# Fitting a Minibinder to a Halobacterial DUF7344 Domain

Let's begin with the surface the binder covered: a largely hydrophobic patch, formed mostly by helices and edged with charged residues, on a DUF7344 domain-containing protein from Halobacteria.

Here is the target: MGEETTADRLFDALTDVHRRRLLFALIDHNPQDVSELPDVPWTLSESEAVLTSKHHVHLPKLADYGLIEWERDEQIVTKGPRFDEIEPILQLLDDHRDELPVRMV

And here is the starting binder, 81 residues long: MSEAEALEEIVKILKEKLRRLKKDRPSDPGIDKLIEFADLLEALVRIIRDKGLEEILKPIEDFVRILEKAVEEYARERRRR

Here is the predicted structure of the unmutated complex.
């Protein structure tokens, strides 16, 4: 039984590139369309495994942390009730994109 | 040495440990994800130091400590094998 602190949740949210990119996309545009279409903006990999992981692992995890709300009927993701906990870090990344490793955001 | 400089040094040490762990377990995706995140943390600490944004340093410090724990756990698994 480890207590899951805010820092632990935010760390886990940010350690996967697909989770990072979705959260970052919500800074630019809320809501985000997470349907199975190949043109979904946060889907940079064409592989079916990556898309499956987003729906089976990444979206439930972020929703469980309160960082997003996933409207399954419409396949829309919006900022969750705890999004403000991660927003300052995301805003810092957005403000300094040209100083980051190219593939991190 | 400032807090940001100290954190940057810690991250560099953790990256080196992760690189050694990757040599032992080259197909472990958990190690790859930690290396990528360590690169991101190093960039964030540098930005905070260069721009004087110390008010956001605390969450980054927490992330570095969590990364340190994760690296230590991987190191323990290596020693048992």
């Amino acid at each position: 039984m480890g207590e899951e602190t805010t820092a632990d949740r935010l760390f886990d949210a940010l350690t996967d590139v697909h989770r990072r990119r979705l959260l970052f996309a919500l800074i630019d545009h809320n809501p985000q369309d997470v349907s199975e279409l190949p043109d979904v903006p946060w889907t940079l990999s064409e592989s079916e495994a990556v898309l499956t992981s987003k729906h089976h692992v990444h979206l439930p995890k972020l929703a469980d942390y309160g960082l997003i709300e996933w409207e399954r009927d419409e396949q829309i993701v919006t900022k969750g009730p705890r999004f403000d906990e991660i927003e300052p870090i995301l805003q810092l990344l957005d403000d300094h994109r040209d100083e980051l490793p190219v593939r991190m955001v | 040495m400032s807090e940001a400089e100290a954190l940057e040094e810690i991250v560099k040490i953790l990256k080196e440990k992760l690189r050694r762990l990757k040599k032992d377990r080259p197909s472990d995706p958990g190690i790859d994800k930690l290396i990528e995140f360590a690169d991101l943390l190093e960039a964030l600490v540098r930005i905070i130091r260069d721009k004087g944004l110390e008010e956001i340093l605390k969450p980054i410090e927490d992330f570095v400590r969590i990364l340190e724990k994760a690296v230590e756990e991987y190191a323990r698994e290596r020693r048992r094998r």

The binder met this patch with its second and third helices and the loop between them. On the target, F11 and its neighbors lay toward one end, L92 and H96 toward the other. Every structure and binding effect here was computed, and none is an experimental finding. Each candidate was built on the running best and compared with it.

## Candidate 1: E36D and F63G

The binder's E36, on helix 2, formed a salt bridge with target R20, while F63, on helix 3, rested against target L10, F11, L14 and I89. In the E36D and F63G variant, the predicted interaction was greatly weakened, and no reliable binding arrangement emerged. Glycine probably left a cavity and loosened the helix, and the shorter aspartate may have fallen short of R20. We couldn't separate the two effects.

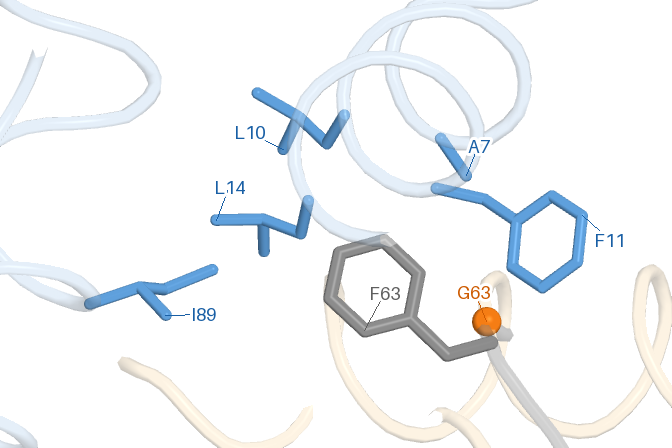
F63G beside target A7, L10, F11, L14 and I89, with the old side chain in gray, the new in orange and target residues in blue. Dashes in these pictures mark polar contacts in a single prediction; only those that persist from model to model count as bonds in the text.

## Candidate 2: L44Q

On binder helix 2, L44 lay against target L92 and L93. Incorporating L44Q was predicted to reduce affinity sharply, and the binder could no longer be placed with confidence. The likely trouble was a polar amide among leucine side chains, which offer it no hydrogen bonds.

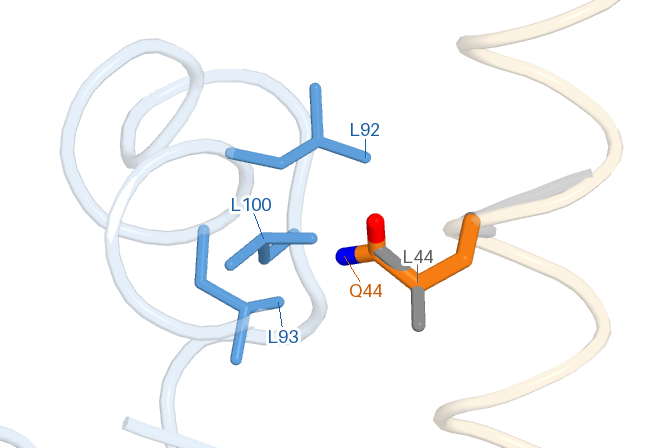
L44Q, laid onto the earlier design's pose, near target L92, L93 and L100.

## Candidate 3: I66V

The binder's I66, on helix 3, touched target A7, D8 and F11. Now, when it came to I66V, modelled binding got much worse, with no dependable complex. Valine is only one carbon smaller. That may have spoiled a close fit, but the contacts didn't explain so large a loss.

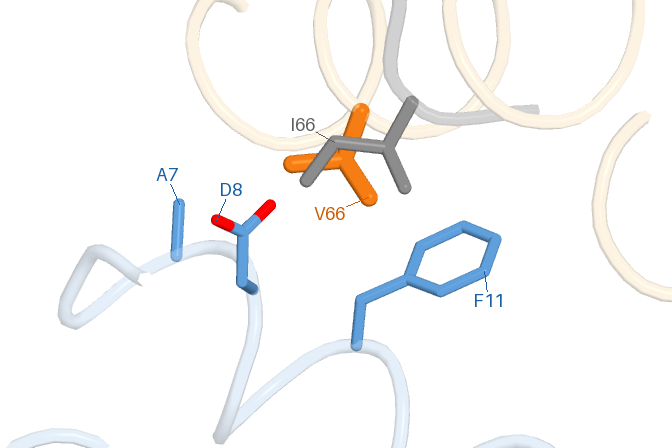
I66V next to target A7, D8 and F11.

## Candidate 4: L34A and I47L

Both positions were on binder helix 2, where L34 met target F11 and I47 met target L92, H96 and E99. Carrying L34A and I47L, the binder was, relative to the running best, severely impaired in predicted binding. Its position on the target became uncertain. Alanine could have uncovered F11, or leucine's different branching could have fitted poorly, or both.

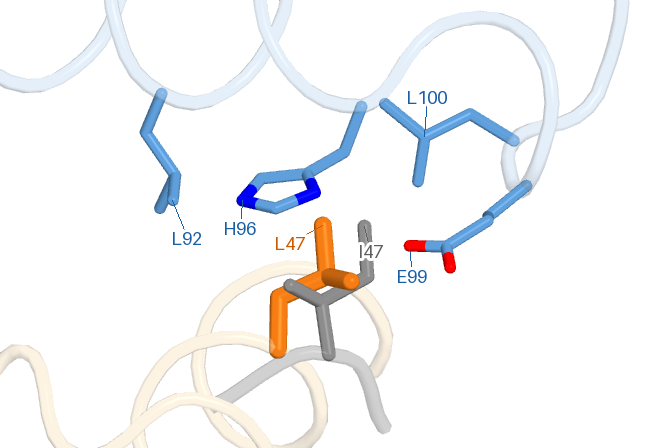
I47L among target L92, H96, E99 and L100.

## Candidate 5: F63L

Here we returned to the binder's F63, whose ring reached target L10, F11, L14 and I89. F63L was favorable for predicted binding and became the running best.

Leucine kept only L10 and F11. Elsewhere, binder L44 picked up target I89, and binder L67 lost target F11. Notice that a side chain can touch less and still do better. Perhaps leucine let the helices settle more comfortably while retaining hydrophobic cover that glycine lacked.

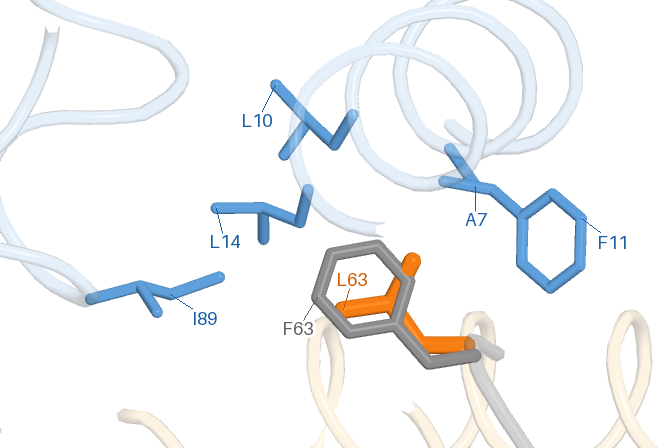
F63L facing target A7, L10, F11, L14 and I89.

## Candidate 6: I47S

In the new running best, binder I47 leaned on target L92 and H96. In the I47S variant, the computed interaction was drastically weakened, and no convincing complex formed. Small, polar serine presumably couldn't supply the nonpolar surface that isoleucine had laid across those residues.

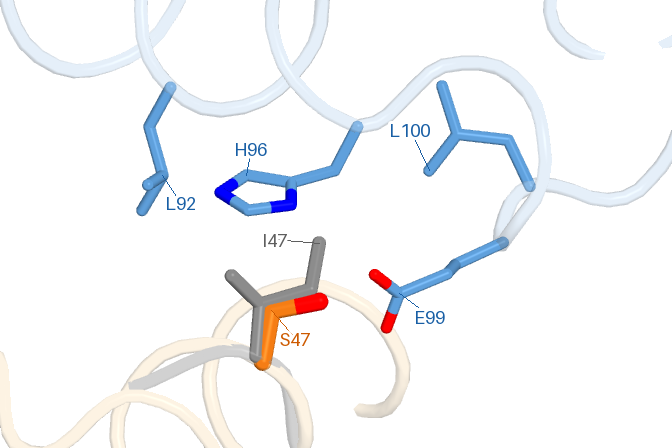
I47S, superimposed on the earlier design's pose, with target L92, H96, E99 and L100.

## Candidate 7: K51H

Further along helix 2, binder K51 lay against target H96. Incorporating K51H was expected to boost affinity, so it joined F63L in the running best.

Histidine stayed against H96 and added a hydrogen bond to target E99. Binder I47, I56 and L67 regained target E99, P88 and F11 respectively, while binder L44 let go of I89. A plausible reading is that the compact ring could pack and hydrogen-bond at once, more readily than a flexible lysine.

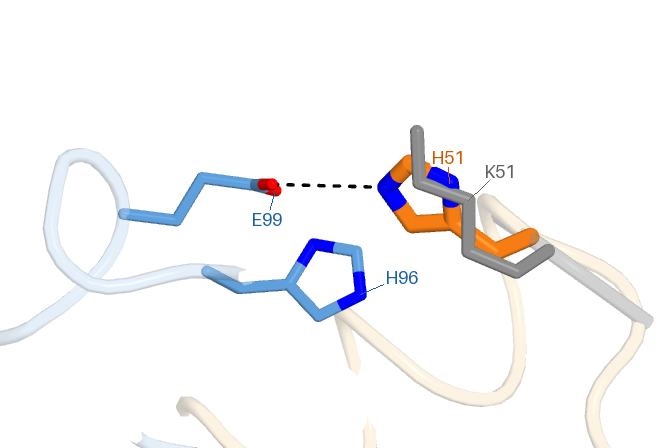
K51H alongside target H96 and E99.

## Candidate 8: I66F and L67I

These neighbors on binder helix 3 both touched target F11, and I66 also met A7 and D8. Now, when it came to I66F with L67I, predicted binding got worse.

F66 kept the same partners, but I67 made no lasting contact, and binder L63 lost F11 too. Binder K33 gave up its salt bridge with target D16 and moved against T15, near the like-charged R19. A new salt bridge from binder D39 to target R103 apparently didn't compensate. Packing around F11 seemed disturbed, though either change could have been responsible.

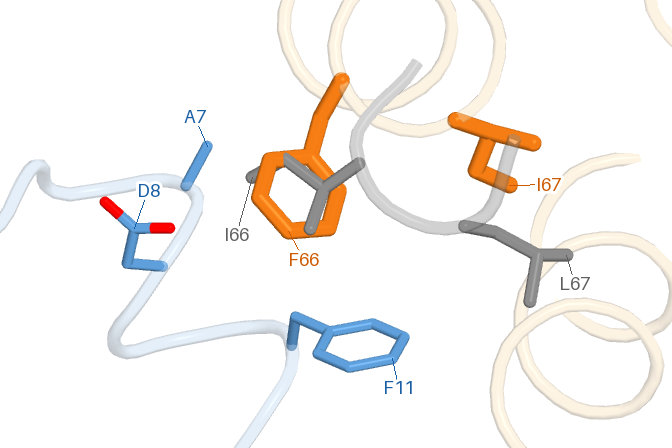
I66F and L67I by target A7, D8 and F11.

## Candidate 9: E36K and L67I

The binder's E36 was paired with target R20, and its L67 touched target F11. Carrying E36K and L67I, the binder was heavily impaired in modelled binding compared with the running best.

K36 lost the salt bridge and only grazed target R103, and I67 again lacked a stable contact. Binder K33 left D16 for target F11 and T15, and binder H51 lost its hydrogen bond to E99, although binder D50 no longer sat close to that like charge. Putting a positive charge near arginines was a likely cost, but E36K was never tested alone.

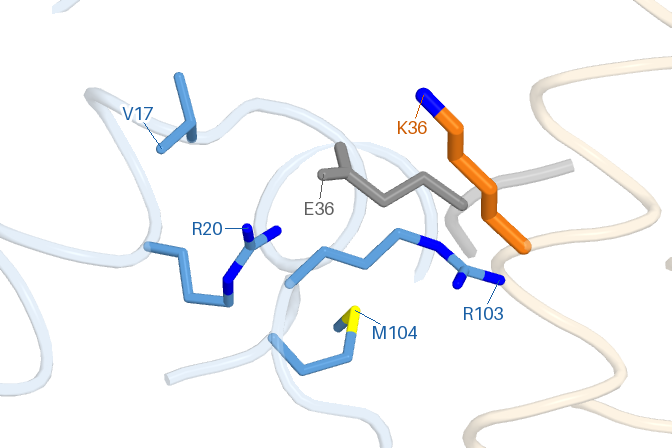
E36K near target V17, R20, R103 and M104.

## Candidate 10: F37W and L44H

On binder helix 2, F37 covered target F11, L14 and T15, and L44 met target L92 and L93. F37W with L44H was strongly unfavorable for predicted binding, leaving no trustworthy placement. Tryptophan may have been too bulky. Histidine, like glutamine earlier, put a polar group against the target's leucines, which might have been enough by itself.

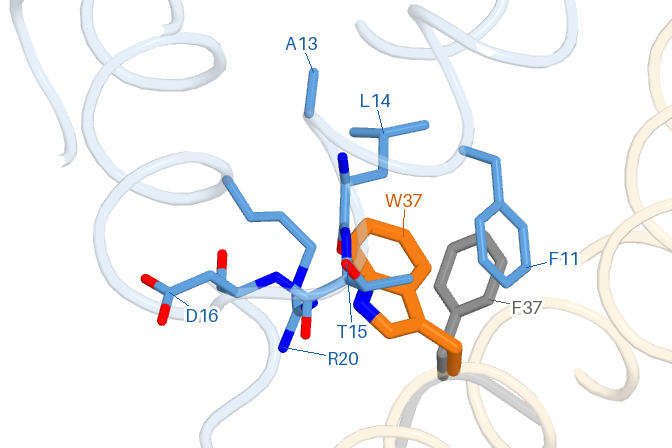
F37W, overlaid on the earlier design's pose, by target F11, L14, T15, D16 and R20.

## Candidate 11: E5D

E5, on binder helix 1, had no persistent contact with the target. In the E5D variant, the predicted interaction was essentially preserved. Aspartate also stayed clear of the target and kept the same charge, which probably explains the indifference. The change wasn't carried forward.

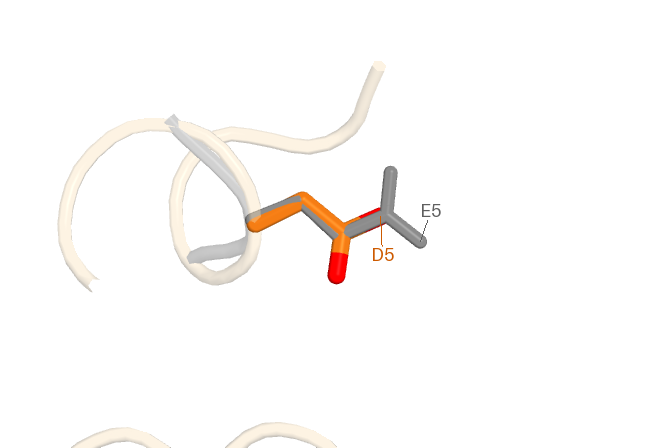
E5D, with no target residue close enough to be drawn.

## Candidate 12: I47R

Back at binder I47, the side chain now touched target L92, H96 and E99. Incorporating I47R was predicted to reduce affinity steeply, and no credible bound arrangement remained. You might have expected arginine to pair with E99. But taken with the serine result, this suggested that the site needed compact, nonpolar packing more than a charge partner.

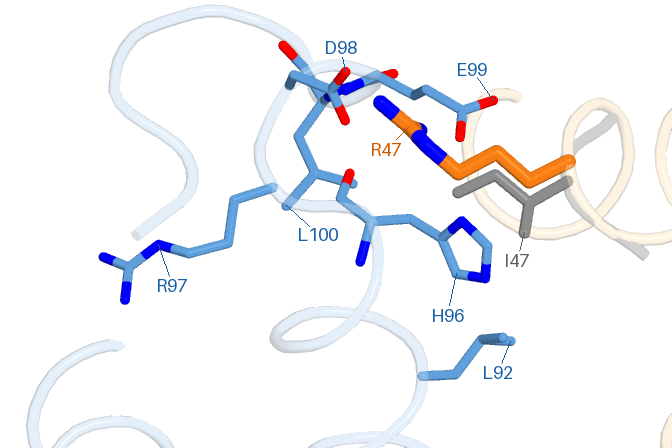
I47R, placed on the earlier design's pose, with target L92, H96, E99 and L100.

## Candidate 13: L40K

The binder's L40, on helix 2, nestled against target L93 and M104. Now, when it came to L40K, computed binding got far worse, and the binder found no well-defined position. Lysine probably brought a charge into a greasy spot, with target R20 and R103 nearby to repel it.

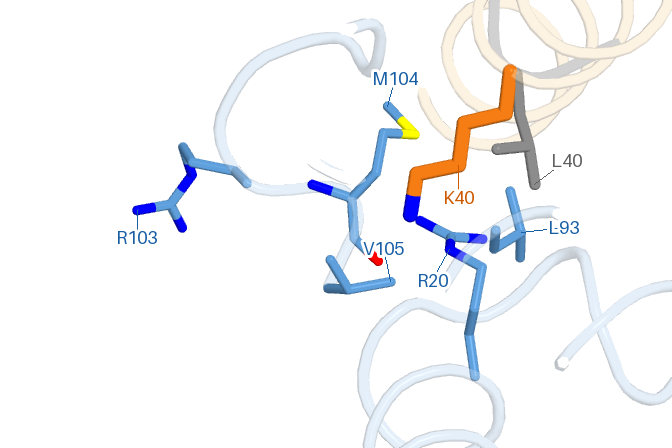
L40K, set onto the earlier design's pose, near target R20, L93, R103 and M104.

## Candidate 14: F37T and L44A

Binder F37 still lay over target F11, L14 and T15, and binder L44 against target L92 and L93. Carrying F37T and L44A, the binder was improved in predicted binding over the running best, and both changes were kept.

T37 retained only F11, A44 just brushed the two leucines, and binder P59, on helix 3, gained target I89. Smaller side chains may have let the helices seat differently, though neither change could be credited alone. The earlier losses involving position 44 now looked more like a problem of polarity or fit than a need for leucine.

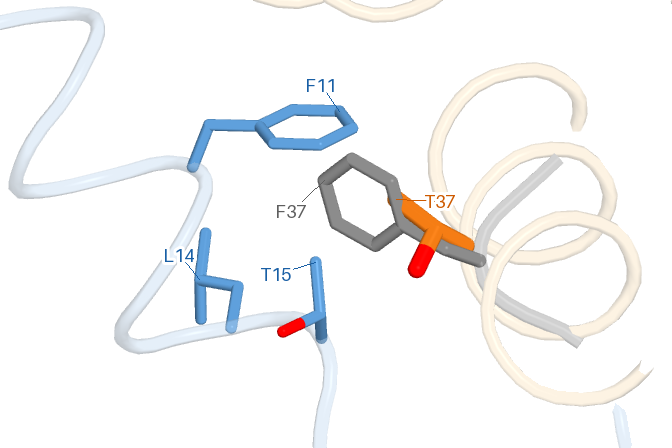
F37T opposite target F11, L14 and T15.

## Candidate 15: A43D and I56R

Binder A43, on helix 2, only skimmed target E99, L100 and P101, while I56, in the loop, rested on target P88 and L92. A43D with I56R was about neutral for predicted binding, and the pair wasn't kept.

D43 settled against L100 and P101. R56 held on to L92 and hydrogen-bonded to the backbone of P88. Binder L40 gained target L14, but binder E36 lost target M104 and I47 lost E99. Gains and losses may have cancelled, and these positions were probably open enough to water to accept charges.

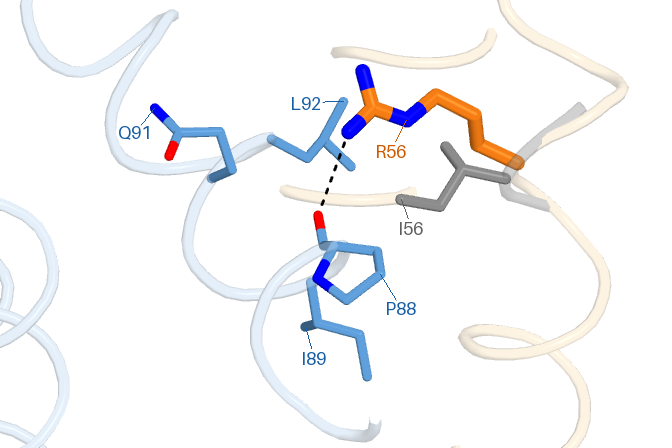
I56R beside target P88, I89, Q91 and L92.

## Candidate 16: D39E

D39, on binder helix 2, made only glancing contact with target P101. In the D39E variant, the modelled interaction was more or less preserved. The longer glutamate had the same charge and still only grazed P101, so it seemed to add nothing, and the running best stood.

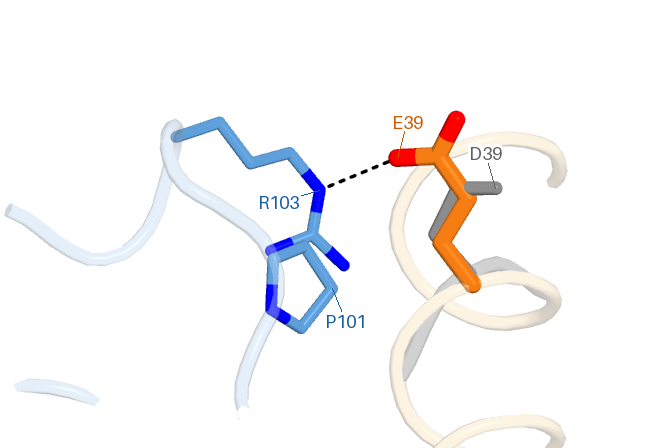
D39E near target P101 and R103.

## What this target wants

The overall best was candidate 14, which combined F37T, L44A, K51H and F63L. It formed a confidently modelled interface and was predicted to bind far better than the starting design.

Here is its sequence: MSEAEALEEIVKILKEKLRRLKKDRPSDPGIDKLIETADLLEAAVRIIRDHGLEEILKPIEDLVRILEKAVEEYARERRRR

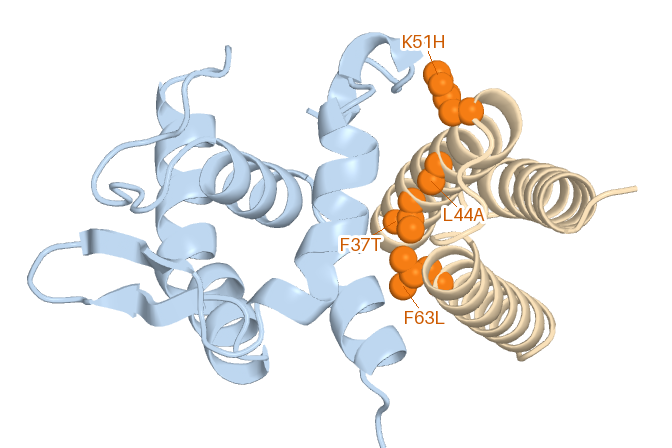
The whole final complex, with the target in pale blue, the binder in pale orange and side chains that differ from the start as orange spheres.

So what did the predictions favor? First, close-fitting, mostly aliphatic cover around target F11, from binder L34, T37, L63, I66 and L67. Leucine beat phenylalanine at 63, and no tested variant bettered isoleucine at 66.

Second, they favored a nonpolar stripe along helix 2: leucine at 40 against target L93 and M104, and isoleucine at 47 against L92 and H96. Binder I48, I56, P59 and I60 extended the packing over target P88, I89 and L92. Threonine at 37 and alanine at 44 were favored as a pair.

Third, they favored polar partners at the rim. Histidine at 51 met target H96 and E99, and the best design retained salt bridges from binder K33 to target D16 and from binder E36 to target R20.

The predictions argued against polar or charged side chains at 40, 44 and 47, and against valine at 66. Less certainly, because these came in pairs, they argued against glycine at 63, alanine at 34, added bulk at 37 or 66, isoleucine at 67 and disturbing the glutamate at 36. Above all, they favored side chains that fitted, even when those touched less of the target.